Designing a minibinder against a CBS domain-containing protein

The starting design is an 83-residue helical minibinder that lays its first and third helices against a CBS domain-containing protein from Oceanospirillales.

Target sequence: MIGRIRSNSMERAIQAIIQQPVVCVGADDSIESVQQTLDKNRLHCVPVLDAQGGCFGVISAQDLVHFHVLNKNAKAERAWEACSHKVIEVASGASVREVAELMMAHHIHHVLIMEAGDILGIVSSVDIIRHCFDCMNL

Starting design: NESEEFELAFLEEALRELLREFKEKLENAPPEQKQEVAETYFSKFEAIFEEHSSGNDSSGEFFKEFFKFISILLKLVKYFLLN

Co-folded model of the target and the binder:
Amino acid sequence: MIGRIRSNSMERAIQAIIQQPVVCVGADDSIESVQQTLDKNRLHCVPVLDAQGGCFGVISAQDLVHFHVLNKNAKAERAWEACSHKVIEVASGASVREVAELMMAHHIHHVLIMEAGDILGIVSSVDIIRHCFDCMNL
Amino acid sequence: NESEEFELAFLEEALRELLREFKEKLENAPPEQKQEVAETYFSKFEAIFEEHSSGNDSSGEFFKEFFKFISILLKLVKYFLLN
Repeated sequence: MIGRIRSNSMERAIQAIIQQPVVCVGADDSIESVQQTLDKNRLHCVPVLDAQGGCFGVISAQDLVHFHVLNKNAKAERAWEACSHKVIEVASGASVREVAELMMAHHIHHVLIMEAGDILGIVSSVDIIRHCFDCMNL
Repeated sequence: NESEEFELAFLEEALRELLREFKEKLENAPPEQKQEVAETYFSKFEAIFEEHSSGNDSSGEFFKEFFKFISILLKLVKYFLLN
């Protein structure tokens, strides 16, 4: 039987590869707290929420490296000061292929996944690559 | 037909093994060698594509879909892991 590569592996909805529950941080959280959150949850990035629970931005591990290169105080500085505002939102039903192509077209490494106005999760290019290898049982 | 299904299963398994090998070599290679590893395996995939690309039957349809998948994966690796 042919089909170890399921014909719909890249056509699967992006929500199927999201890690749940979504981990977020607040805009007023300290950078130290954000760093601890990424480390504890073994995450590459995390959404930053405003006071209304909407997305203010995203902080990646690379953003934190840049922050520390600038020799800033992680206990004093807040998440809103270090986050990226180049956040592209995608519906939970978008296919893995569509998200991958969007990342390449916009030169971004992550997208925010939305369902009914709520943040469902965040997906990185590494997550998509891992999914592709997992579909091959690799 | 059974012969065609066997050939496609053999091709799929060969491609899967090549992908497994690629993943392992890429993950284990030091950063300065990752480009060379990728280029080696890209060439191997291209050779397999050229060998099987002329089919108008079900093997040709299987290979088209599988090649689309591999092409996307290789682009992602090239775009996000090598640059």

The binder's first helix reaches both ends of the target chain, with L8 against target I2 and with R16, L19, R20 and K23 along the tail around target M136 and L138. Its third helix presents F62, F66, F69, I72, L73, L76, Y79, F80 and L81 to a mostly hydrophobic surface. All structures and changes in binding here come from computation, not measurement. Each trial mutates the incumbent, the best design so far, and is compared with it.

1. What does E12L+L73V do to the starting design? It is predicted to destabilize the complex. Binder E12 had only grazed target I2, R4 and I5, while L73 rested against target C132 and F133. A shorter valine might fill that space less well, but the mutant cannot be placed reliably, and neither mutation can be singled out.

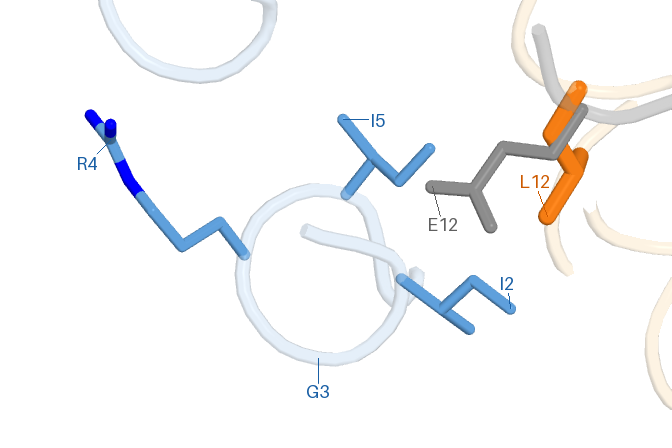
E12L beside target I2, G3, R4 and I5, with the old side chain gray, the new one orange and target residues blue. These views use one predicted model apiece and draw its polar contacts as dashes; the text goes by what most predictions agree on, which may be fewer bonds.

2. How does L8E+L76F fare? Predicted affinity decreases. Binder L8 had touched target I2, and L76 had nestled among target A100, M104 and I129. Either a charge beside a hydrophobic residue or a bulky ring in a leucine's place could be costly, but the new arrangement is too uncertain to tell.

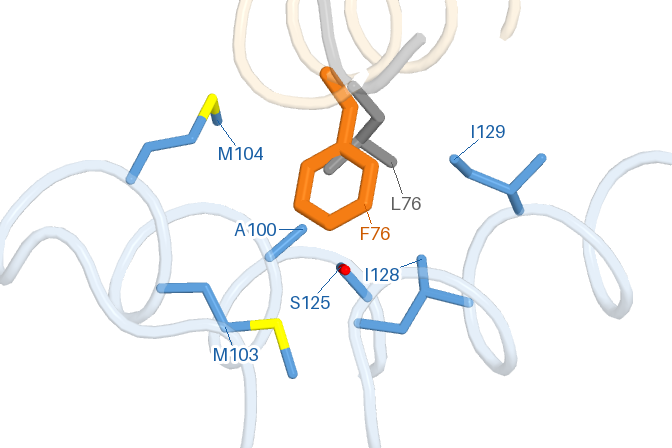
L76F with target A100, M103, M104, S125, I128 and I129.

3. What follows from I72F? The predicted effect is positive. Binder I72 lay against target M10 and R97, and phenylalanine keeps both while extending to A100. Binder L76 gives up A100 and Y79 no longer leans on target H107, but the broader ring seems to cover this patch better. I72F is carried forward.

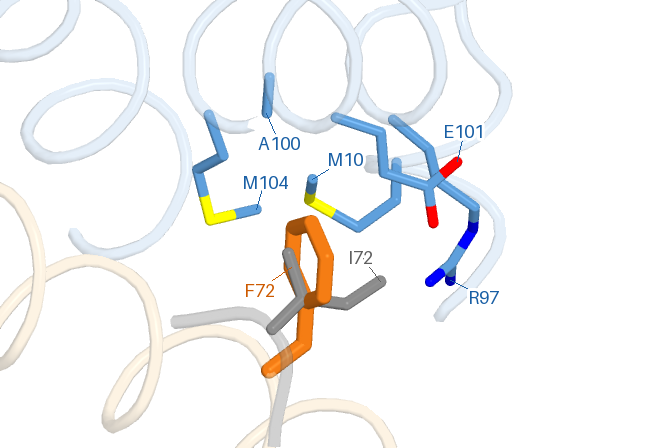
I72F with target M10, R97, A100, E101 and M104.

4. What happens with F66E+F80V? The mutant is a better predicted binder. Binder F66 had covered target I5 and M136, whereas glutamate only brushes S7. At binder position 80, valine trades the ring's contacts with target M103, M104, H109 and S125 for I129. Binder F69 gains target S7 and F72 gains E101 and M104, although Y79 loses hydrogen bonds to M104 and H107, and L81 leaves I129. Shedding bulk may let the helix settle differently, but the credit cannot be divided. Both mutations join the incumbent.

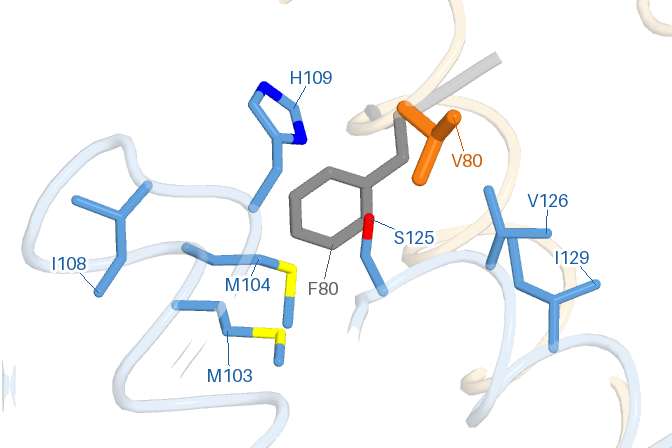
F80V with target M103, M104, I108, H109, S125, V126 and I129.

5. Where does Y79F+V80I lead? To a decrease in predicted affinity. Binder F79 stays against target M103, M104, H107 and H109 but lacks the hydroxyl that, in the incumbent, bonds to the backbone of M103 and I108. Binder I80 adds target S125 to I129, while L73 loses I129 and C132 and F72 loses R97. Either lost hydrogen bonds or crowding could be responsible.

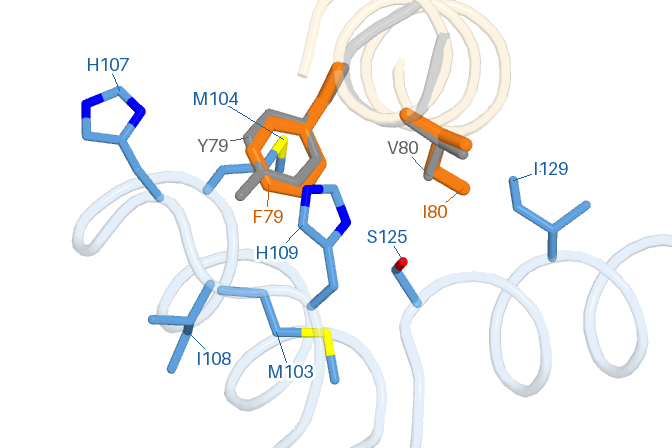
Y79F+V80I with target M103, M104, H107, I108, H109, S125 and I129.

6. What about L73W? It is predicted to destabilize the complex severely. Tryptophan keeps the leucine's contacts with target I129, C132 and F133, adds M136 and hydrogen-bonds to the I129 backbone, while binder F22 loses target F133. The extra contacts do not account for the result; perhaps the large ring is accommodated only with strain.

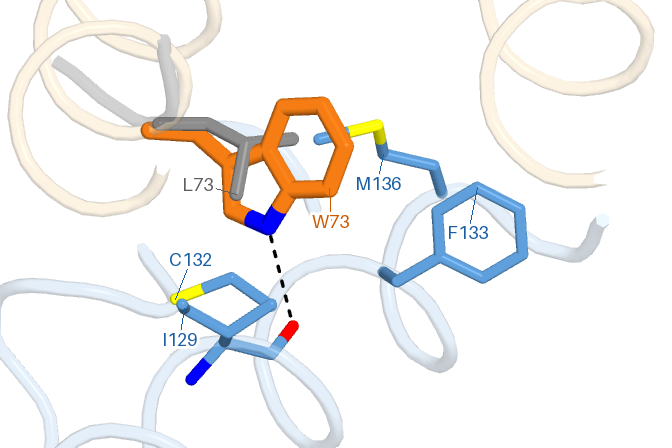
L73W with target I129, C132, F133 and M136.

7. Does L15S make a difference? Yes, its predicted effect is negative. Neither leucine nor serine at this binder position touches the target consistently, yet binder F69 loses target I5. The leucine may support the binder's own packing, which a small polar side chain would do poorly.

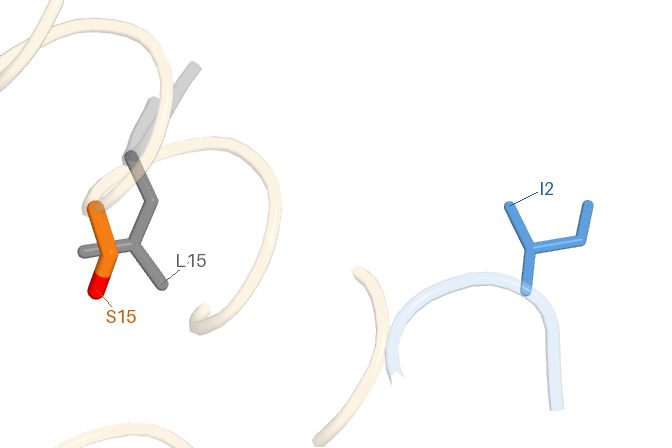
L15S with target I2.

8. And L15Q? This mutant is a poorer predicted binder. Glutamine, like the leucine, makes no lasting contact with the target, but the binder shifts and its F69 loses target I5 and S7. Since glutamine is longer than serine, length alone apparently cannot replace leucine's hydrophobic shape.

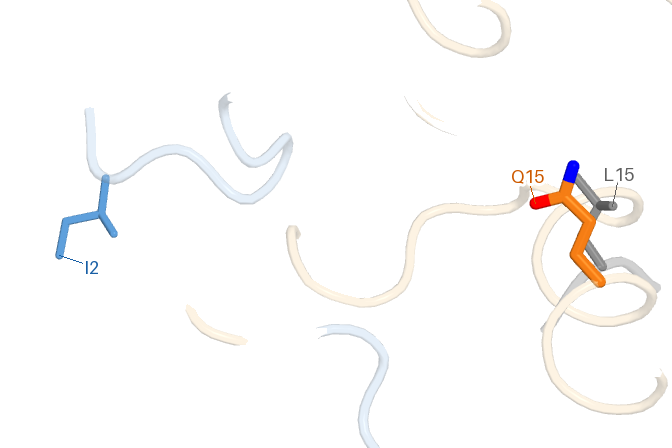
L15Q with target I2.

9. What comes of L19T? Predicted affinity is essentially unchanged. Binder L19 touched target M136, and threonine meets F133 and L138 as well. Binder E65 gains a hydrogen bond to target S7, F72 exchanges target E101 and M104 for I128 and C132, and L76 loses M104. Gains and losses seem to cancel, and the incumbent keeps L19.

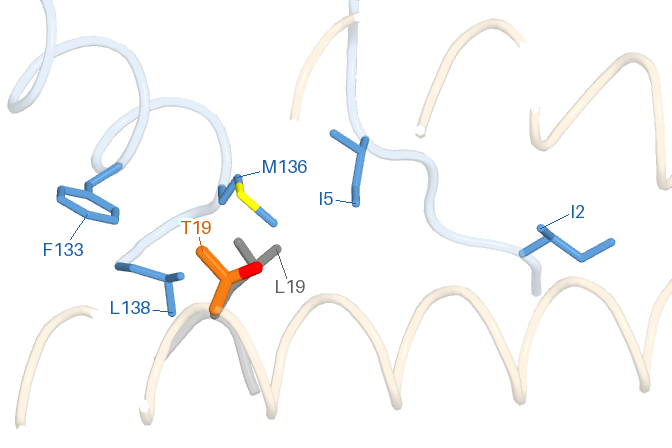
L19T with target I2, I5, F133, M136 and L138.

10. How does E66M compare? The predicted effect is neutral. Binder E66 only skimmed target S7, while methionine reaches target I5. Restoring a hydrophobic contact here brings no evident benefit, which suggests a tolerant position. E66 stays.

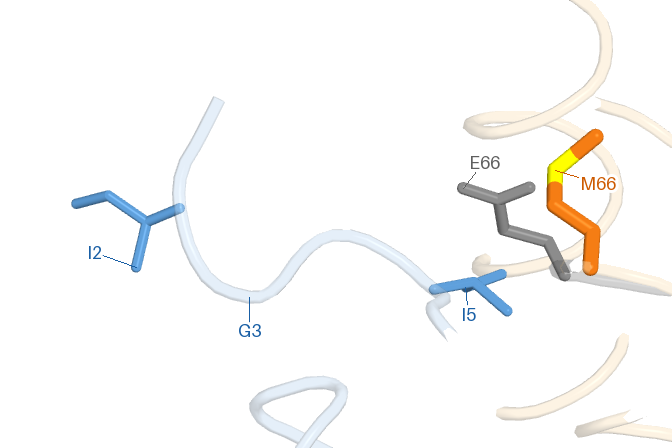
E66M with target I2, G3 and I5.

11. What does Y79F do alone? It is predicted neither to stabilize nor to destabilize the complex. The binder's ring still lies against target M103, M104, H107 and H109, so the lost backbone hydrogen bonds to M103 and I108 appear dispensable. That points to V80I, alone or in combination, as the liability in trial 5. Y79 is retained.

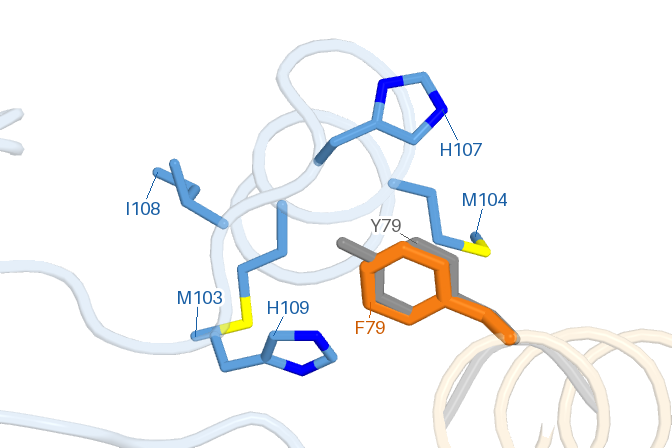
Y79F with target M103, M104, H107, I108 and H109.

12. What is the consequence of R16L? Predicted affinity increases. Binder R16 had only glancing contact with target I2 and L138, and in the starting design it sat near the like charge of target R4. Leucine settles against target R4, I5 and M136, and binder E12 gains G3 and I5, including a hydrogen bond to the G3 backbone. Although binder F22 loses target F133 and F72 loses R97, replacing a positive charge with a hydrophobic group plausibly lets the target's N-terminal loop draw close. R16L enters the incumbent.

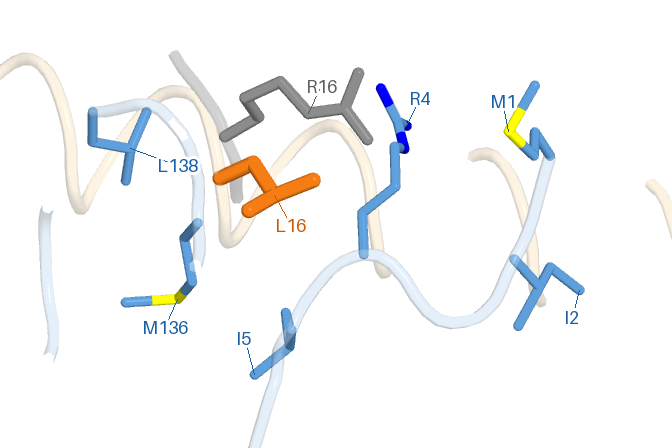
R16L with target M1, I2, R4, I5, M136 and L138.

13. Does E13D matter? Predicted affinity barely moves. Binder E13 forms a salt bridge with target R4, and the shorter aspartate forms it too. Either acid seems to serve, and E13 remains.

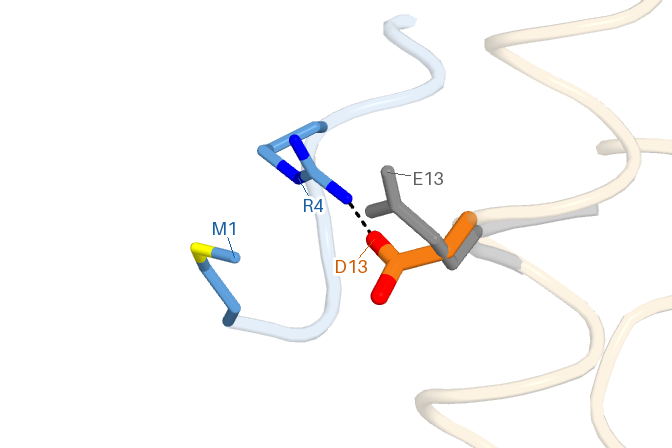
E13D with target M1 and R4.

14. How does E12L fare by itself on this incumbent? It is predicted to destabilize the complex. Binder E12 lies along target I2 through I5, hydrogen-bonds to the backbone of G3 and R4, and forms a salt bridge with R4. Leucine keeps only I2 and I5. Binder E13 and L16 turn from target R4 toward I2 and M1 respectively, and L15 loses I5. The carboxylate probably holds this loop in place, which leucine cannot do.

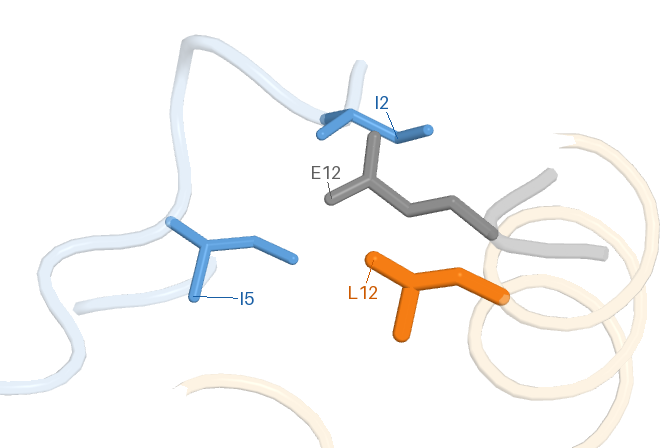
E12L with target I2 and I5, the old binder laid onto the new pose.

15. What results from L15N? A much poorer predicted binder. Binder L15 now touches target I5, and asparagine loses that contact. The binder shifts, and its E12 parts from target I2 and G3; new contacts from binder L11 to target M136 and from F72 to R97 evidently do not compensate. Once more, a polar residue appears unable to give the support that leucine does.

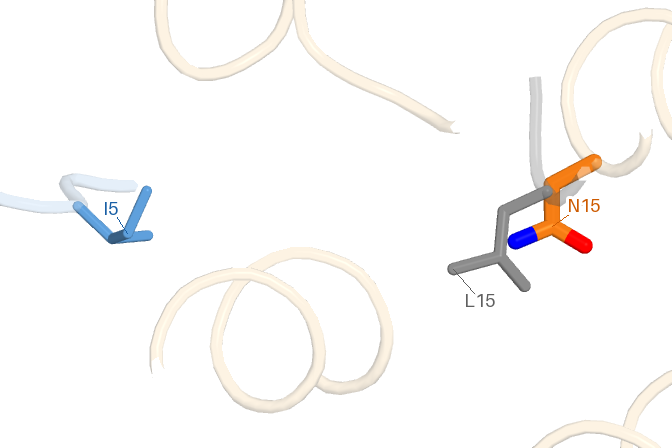
L15N with target I5.

16. What does E13D+L15F bring? The predicted effect is negative. Binder D13 preserves the salt bridge with target R4, and F15 touches target I5 as leucine did, so the contacts offer no explanation. Because E13D alone was neutral, L15F is the likelier cause, suggesting that position 15 needs leucine's size and shape as well as its hydrophobicity.

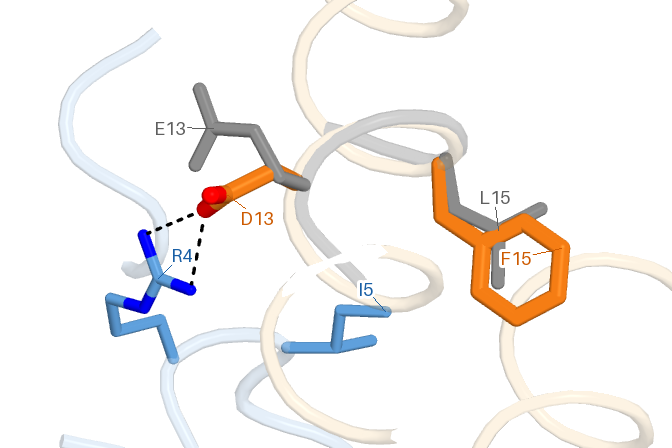
E13D+L15F with target R4 and I5.

The best design overall is the incumbent from trial 12, carrying R16L+F66E+I72F+F80V. It is a far better predicted binder than the start, and its interface is modelled with confidence.

Final design: NESEEFELAFLEEALLELLREFKEKLENAPPEQKQEVAETYFSKFEAIFEEHSSGNDSSGEFFKEEFKFISFLLKLVKYVLLN

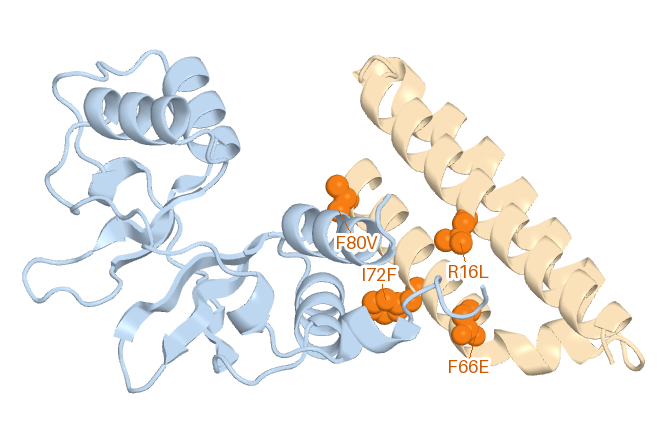
The whole final complex, with the target pale blue, the binder pale orange and side chains that differ from the start as orange spheres.

What does this target want from a binder? At its N-terminal loop, the predictions favor acids and leucines from the first helix: E12 for target R4 and the nearby backbone, either acid at 13, L15 beside target I5, and L16 against target R4, I5 and M136. Binder L19, R20 and K23 cover the target's tail, with threonine tolerated at 19.

Along the third helix, they favor hydrophobic side chains matched to the space. Binder F69 spans target I5, M10, C132 and M136, F72 covers M10, A100 and M104, and L73, L76 and V80 gather around I129. Binder position 79 takes either tyrosine or phenylalanine beside target H107 and H109, and position 66 takes glutamate or methionine. The predictions argue against arginine at 16, leucine at 12, polar residues or phenylalanine at 15, tryptophan at 73 and, less certainly, anything larger than valine at 80.